User: Which surface of the HicB-like antitoxin domain from Lactobacillales does this nanobody cover?

Target sequence: MVIYYAVFNFAEDGINVVFPDLDNAATFGENMHEALYMAKDLLAGWLINAEDEKEAFPVPSDHLSIPVAPEDLLIPIEIDLAFYRKKFNSKPIKKTLTIPSYLNDLGNEAKINFSATLTEALKEKLEV

Starting nanobody: EVQLVESGGGLVQAGGSLRLSCVASGIIIDDDHLAWYRQPPGNERDWVATIYEDRTGYADSVKGRFTVSRDNAKNTLYLQMNSLEPEDTATYYCWDLRNRIWGQGTLVTVSS

Co-folded model of the target and the binder:
Amino acid sequence: MVIYYAVFNFAEDGINVVFPDLDNAATFGENMHEALYMAKDLLAGWLINAEDEKEAFPVPSDHLSIPVAPEDLLIPIEIDLAFYRKKFNSKPIKKTLTIPSYLNDLGNEAKINFSATLTEALKEKLEV
Amino acid sequence: EVQLVESGGGLVQAGGSLRLSCVASGIIIDDDHLAWYRQPPGNERDWVATIYEDRTGYADSVKGRFTVSRDNAKNTLYLQMNSLEPEDTATYYCWDLRNRIWGQGTLVTVSS
């Protein structure tokens, strides 16, 4: 588990997220839930790449050393790198399932990508 | 070899428009956090915009004027800059955040 602080800046249409320790790498979200998701994804990608390139991780700043505007929040972002390595390197697998025939017929008519739909539903349910 | 190459910078009058391109080679950019940053003369690099999948976010200073997009078939990231102001003068860099790779930068100068 690793922790880096991110600055959350609240804008009219969402939240901007900046990691001072990651060369000011920035992401965003339309609400807190998405901002946290995007922050974890960005942090994980950065650190995994650094590890793969055999580079040292940036030294995490403590909360006292990061300047934060009065309207901003300083949020500790904690991630499990082992989990994110699995998530980022995951190969598609086949899984045989059954669904009601009327949903199969309607889905085919609407040209639904069943695999993509299932994947998105699982991510939402597992909060990943 | 992984490379990002920016282009499209130049001199433009205030109120004008420019479109920057960032062509990636040696890597597919379709699922990464991709960003535009700018470095004004004598200052630190500032975030401009980020795109991830079909979602985009912008710094307050450019919101409504700049649009980030990508064309996965051409492996290219774009920044459409409208209503340019002298304060937008900077070297603009594209950045693949997960791979931590910068382009060489393209200079944009906005004159009054």

Reply: It covers strand residues, including target Ala25 to Phe28, and a helical face bearing Asp41, Leu42, Trp46 and Asn49. Numbering runs sequentially along each chain, without an antibody scheme. All structures and binding effects here are computed from modelled interfaces, not measured.

User: What does the swap T56V in CDR2 do?

Reply: Predicted affinity increases greatly, making this the best design so far. Threonine and valine both only graze target Phe28, so their contacts don't explain the gain, though binder Thr50 now rests against target Thr27.

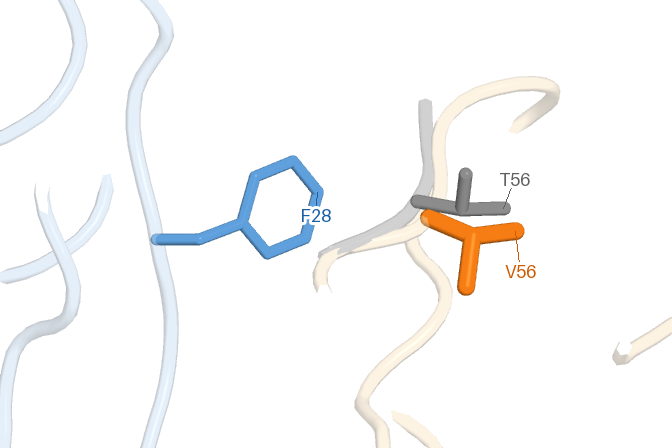
T56V beside target Phe28, with the old side chain gray, the new one orange and target residues blue. Dashes in these pictures mark polar contacts in a single prediction; the discussion ignores those that don't recur across predictions.

User: What about R98L in CDR3?

Reply: This mutant is predicted to bind more weakly. Arginine forms a salt bridge with target Asp41. Leucine lies against target Leu42 and Gly45 but has no charge, so the lost pairing probably matters.

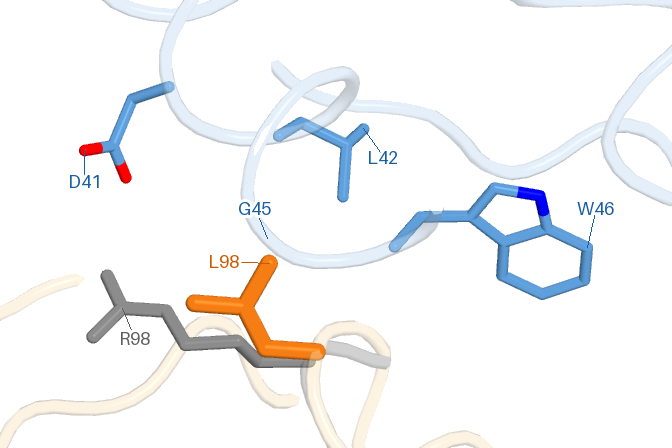
R98L near target Asp41, Leu42 and Gly45, with the old binder laid onto the new pose.

User: And R98K?

Reply: It is a better predicted binder and becomes the best design so far. Lysine gives up arginine's contact with target Phe88 but keeps the Asp41 salt bridge and adds packing against Asp41 and Leu42. It seems to supply both charge and fit.

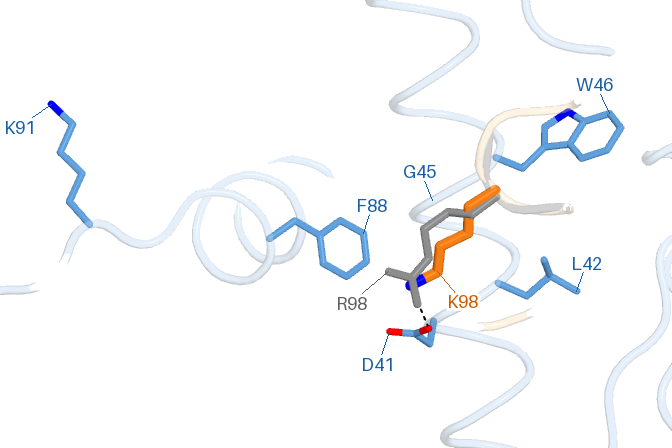
R98K with target Asp41, Leu42, Gly45 and Phe88.

User: How do L97F and R100K fare together in CDR3?

Reply: Predicted affinity decreases sharply. Phenylalanine adds contact with target Ala26. Lysine keeps arginine's salt bridge to target Glu55 but loses the Asn49 hydrogen bond and Ala50 contact. Binder Lys98 also loses its salt bridge, and the blame can't be divided between the swaps.

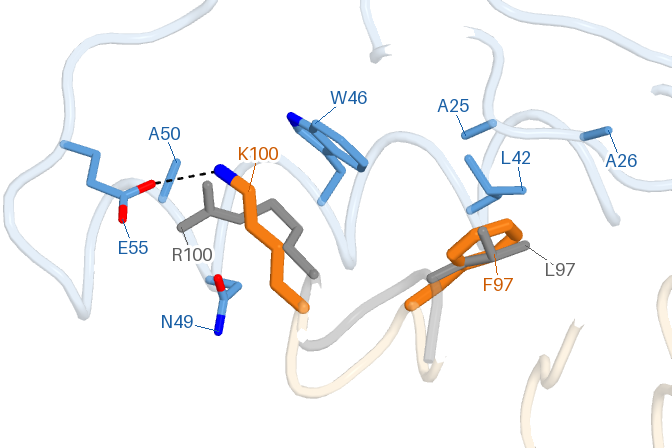
L97F and R100K with target Ala25, Ala26, Leu42, Asn49 and Glu55.

User: What happens with R100V alone?

Reply: It is predicted to diminish binding greatly. Arginine lies along target Trp46 and Ala50, hydrogen-bonds to Asn49 and pairs with Glu55. Valine touches only Asn49, apparently lacking the reach and polar tip this site suits.

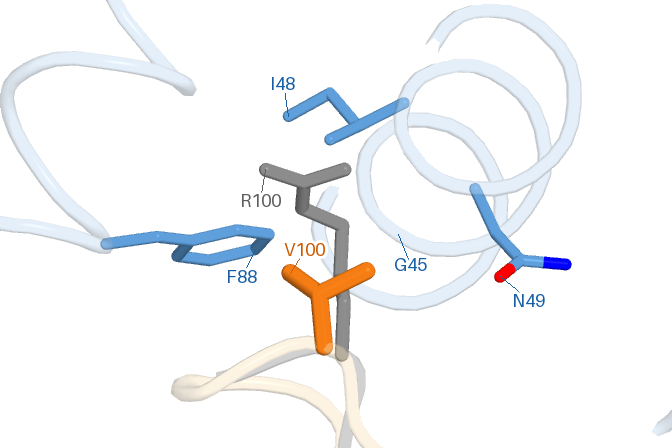
R100V near target Ile48, Asn49 and Phe88, with the old binder laid onto the new pose.

User: And K98N?

Reply: That mutant is a poorer predicted binder. Short, neutral asparagine merely brushes target Gly45 and Asn49, giving up lysine's packing and its salt bridge to Asp41. As with leucine, the missing charge is a likely cause.

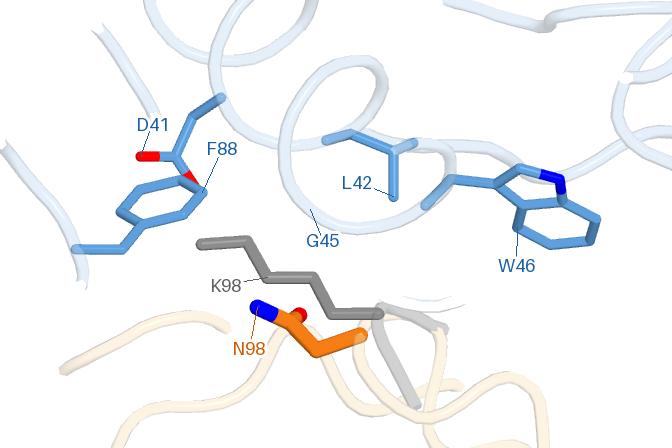
K98N with target Asp41, Leu42 and Gly45.

User: Binder Asp32 in CDR1 sits near target Asp41. What does D32R do?

Reply: The mutant is predicted to bind far more weakly. The swap removes a pairing of like charges, yet arginine finds no lasting partner on the target. The contacts leave this loss unexplained.

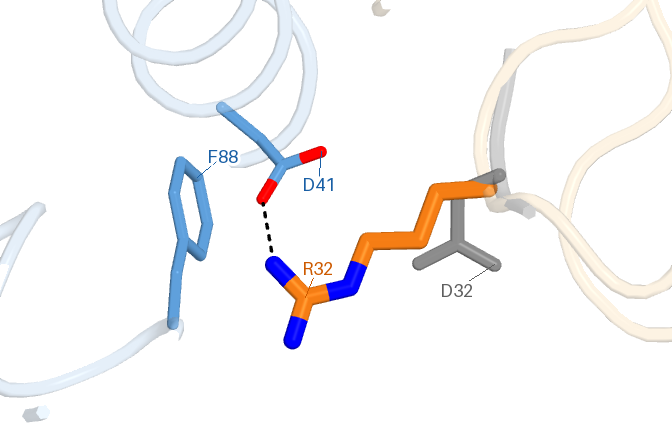
D32R near target Asp41 and Phe88.

User: How about R55K in CDR2 with L97I?

Reply: The pair is predicted to boost binding, giving a new best design so far. Lysine preserves arginine's contact with target Phe28 and salt bridge to Glu34. Isoleucine keeps leucine's contacts with target Ala25 and Leu42 and adds Trp46. It may fit that hydrophobic patch better, but neither swap is tested alone.

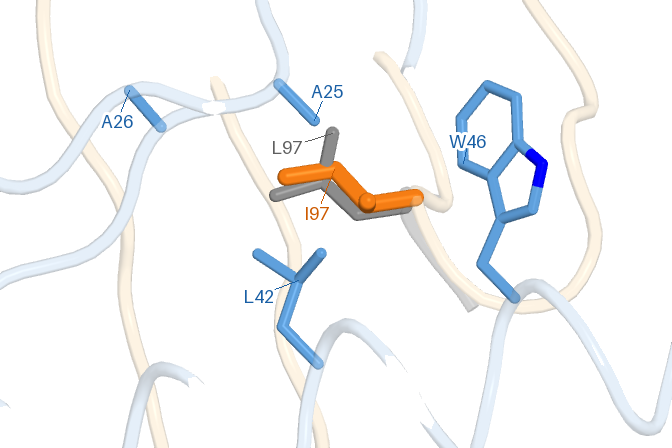
L97I with target Ala25, Leu42 and Trp46.

User: What of H33L in CDR1 with G57R in CDR2?

Reply: Predicted affinity decreases. Leucine loses histidine's hydrogen bonds to target Thr27 and Asp41, and its contact with Met38. Arginine, where glycine hardly met the target, gains a salt bridge to Asp13 and a hydrogen bond to Asn16. Those gains may not cover the losses, though either swap could be responsible.

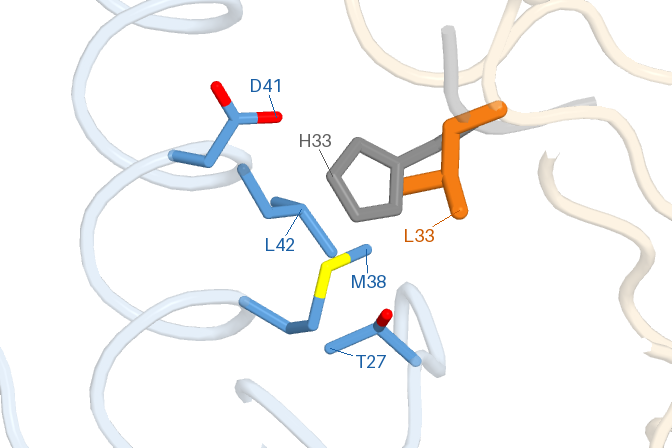
H33L with target Thr27, Met38, Asp41 and Leu42.

User: And G57S by itself?

Reply: Predicted affinity is about the same, so glycine stays. Serine adds a hydrogen bond to target Asn16 and packs against Phe28, but binder His33, Thr50 and Trp95 each lose a contact, perhaps cancelling the benefit.

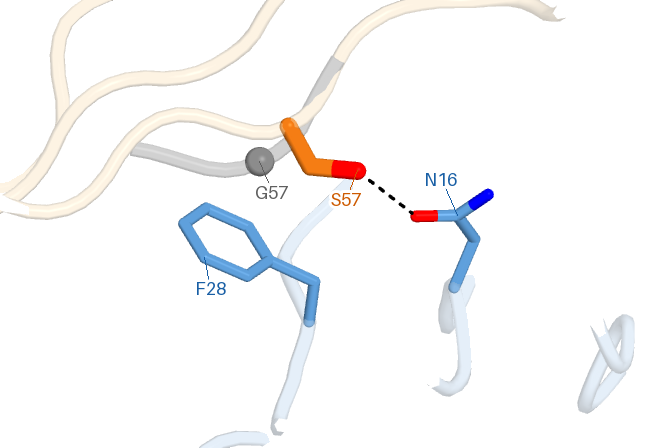
G57S with target Asn16 and Phe28.

User: What does V56Y do?

Reply: It makes a much poorer predicted binder. Tyrosine, like valine, only skims target Phe28, while binder Ile97 loses target Ala25 and Trp46, and binder Thr50 loses target Thr27. The bulky ring may disturb the fit indirectly.

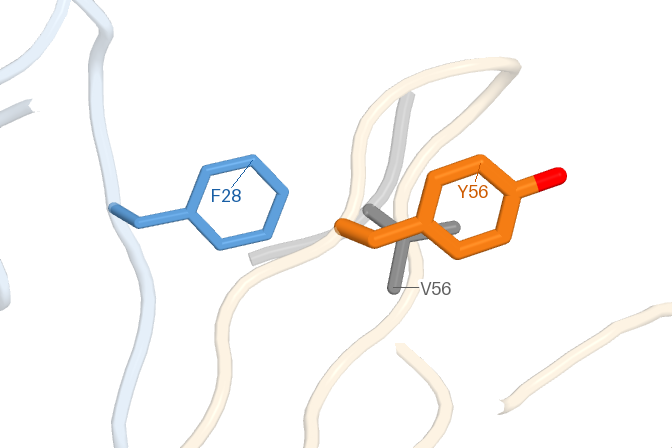
V56Y beside target Phe28.

User: What about H33E?

Reply: Predicted affinity decreases steeply. Glutamate keeps the hydrogen bond to target Thr27 but loses histidine's packing on Met38 and Leu42. It also puts a negative charge beside target Asp41, probably turning a partner into a source of repulsion.

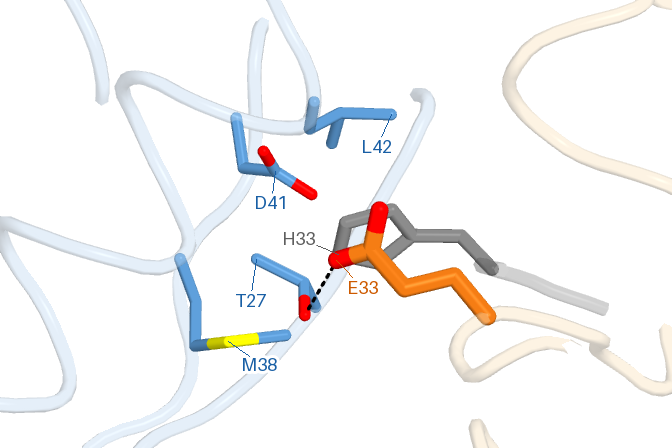
H33E with target Thr27, Met38, Asp41 and Leu42.

User: And H33S with I97L?

Reply: This mutant is predicted to bind more weakly. Serine loses both of histidine's hydrogen bonds and only grazes target Met38, while the return to leucine gives up target Trp46. Either loss could contribute.

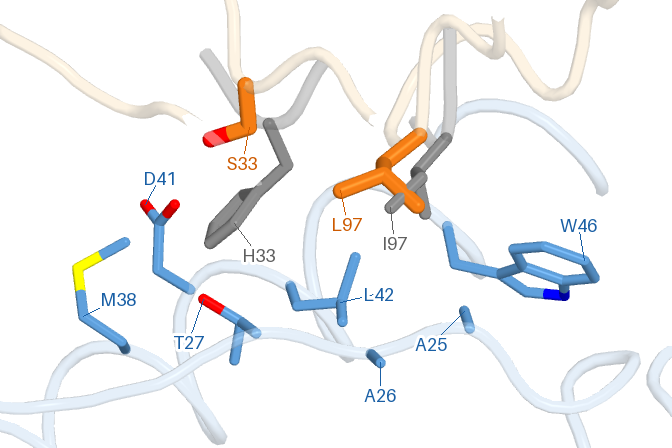
H33S and I97L with target Thr27, Met38, Asp41, Leu42 and Trp46.

User: How does H33Y compare?

Reply: It is predicted to diminish binding sharply. Tyrosine still meets target Met38 and Leu42 and hydrogen-bonds to Asp41, but loses Thr27, and other binder residues shed contacts. Histidine's smaller ring, with its two nitrogens, seems better placed to link target Thr27 and Asp41.

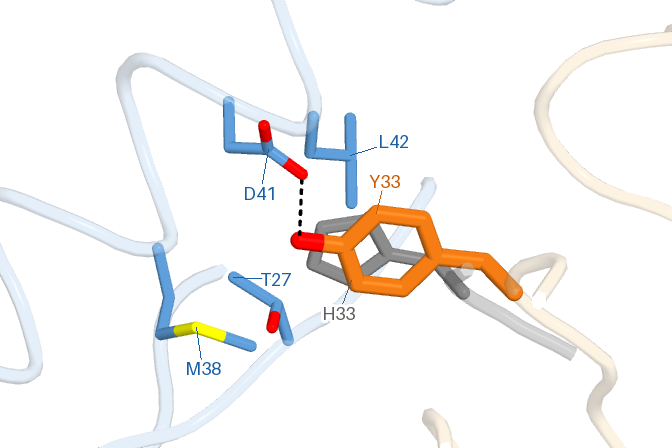
H33Y with target Thr27, Met38, Asp41 and Leu42.

User: What happens with W95V in CDR3?

Reply: The result is a poorer predicted binder. Tryptophan spreads across target Asp23, Ala25 and Trp46, whereas valine makes no persistent contact. It is probably too small to span the patch.

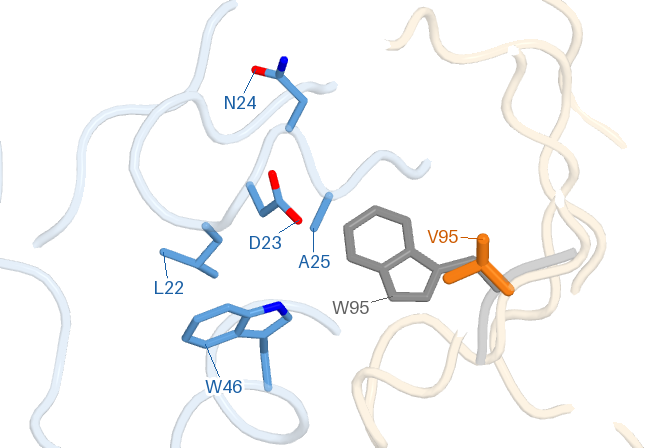
W95V with target Asp23, Ala25 and Trp46.

User: And T50Y in CDR2 with R100V?

Reply: Predicted affinity decreases greatly, though the pose is too uncertain to assign new contacts. Threonine hydrogen-bonds to the backbone of target Ala26 and rests on Thr27 and Phe28, where tyrosine might not fit. But R100V alone already causes a large predicted loss in an earlier design, so tyrosine's share is unknown.

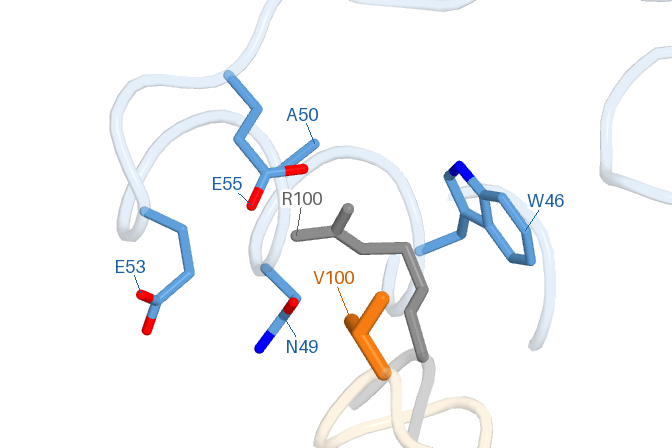
R100V near target Trp46, Asn49 and Glu55, with the mutant laid onto the earlier design's pose.

User: What about Y52W in CDR2 with R100I?

Reply: The mutant is predicted to bind much more weakly, and its pose shifts. Tryptophan keeps target Met38 and gains target Tyr37, but loses tyrosine's contacts with Phe28 and Asp41. Isoleucine lies against target Ile48, Asn49 and Phe88, without arginine's polar links. Hydrogen bonds to the target's strand backbone also vanish, and neither swap can be singled out.

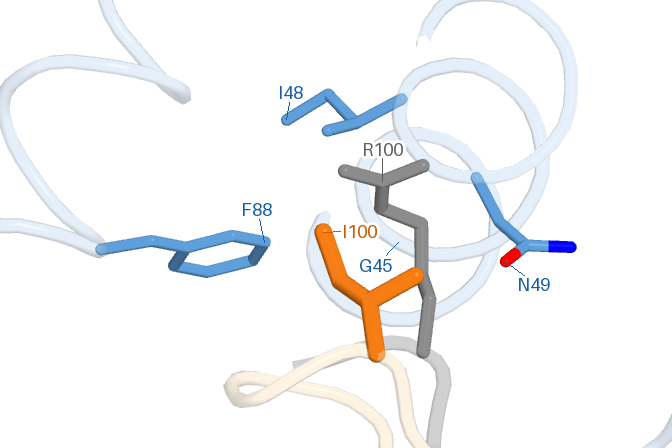
R100I near target Ile48, Asn49 and Phe88, with the old binder laid onto the new pose.

User: And V56M with R100Y?

Reply: Together they are predicted to diminish binding greatly, again with a shifted pose. Methionine, like valine, scarcely reaches target Phe28. Tyrosine settles against target Gly45, Ile48, Asn49 and Phe88, leaving Trp46 and Glu55. Losing arginine's network is a plausible cause, though methionine may contribute.

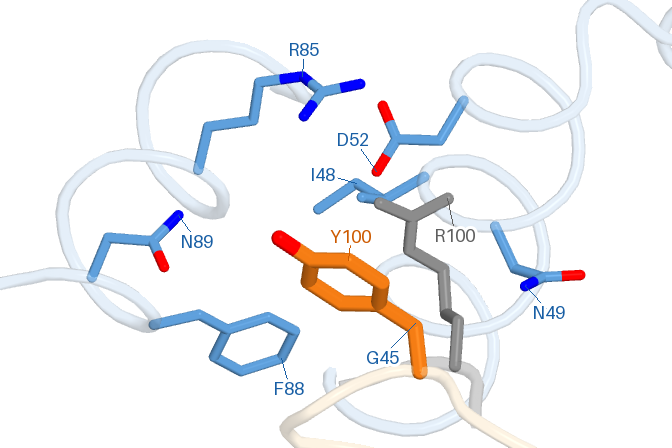
R100Y near target Gly45, Ile48, Asn49 and Phe88, with the old binder laid onto the new pose.

User: How do T50S and Y58Q in CDR2 fare?

Reply: They yield a far poorer predicted binder. Serine keeps target Phe28 but loses Thr27 and the hydrogen bond to the Ala26 backbone. Glutamine, like tyrosine, only brushes target Asn16. Threonine's methyl may help orient its hydroxyl, but the swaps aren't separated.

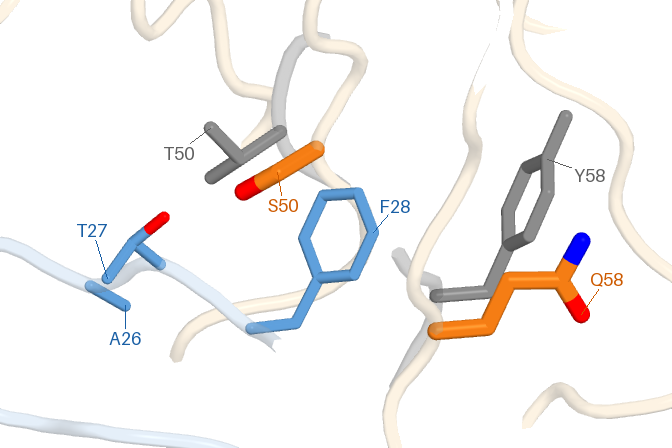
T50S and Y58Q with target Ala26, Thr27 and Phe28.

User: Which design is best overall, and what does this target want?

Reply: The design carrying R55K, T56V, L97I and R98K is predicted to bind far more tightly than the start, with a confidently modelled interface.

Final sequence: EVQLVESGGGLVQAGGSLRLSCVASGIIIDDDHLAWYRQPPGNERDWVATIYEDKVGYADSVKGRFTVSRDNAKNTLYLQMNSLEPEDTATYYCWDIKNRIWGQGTLVTVSS

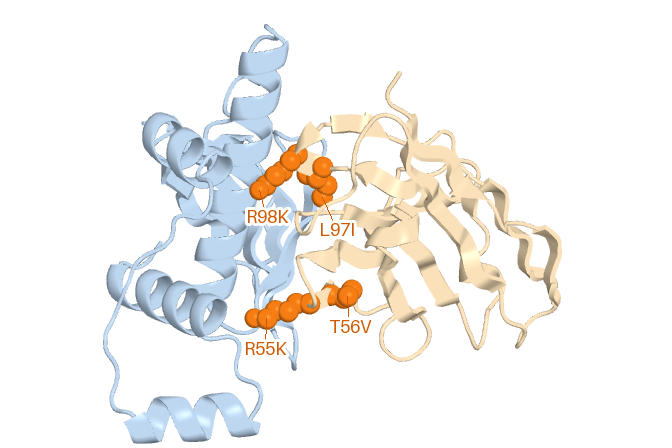
The final complex, with the target pale blue, the binder pale orange and side chains differing from the start as orange spheres.

The predictions favor positive side chains facing the target's acids: binder Lys98 at Asp41, Lys55 at Glu34, framework Lys63 at Asp13, and Arg100 at Glu55, where arginine also bonds to target Asn49. They favor binder His33 linking target Thr27 and Asp41, and binder Trp95 and Ile97 covering target Ala25 and Trp46, although the evidence for Lys55 and Ile97 is shared. Binder Tyr37 and Thr50 hold the target's strand backbone through their hydroxyls, and valine is preferred at binder position 56 despite little direct contact.

On the binder, the predictions argue against neutral residues at 98, replacing His33 or Arg100, shrinking Trp95, a bulky ring at 56, and arginine at 32.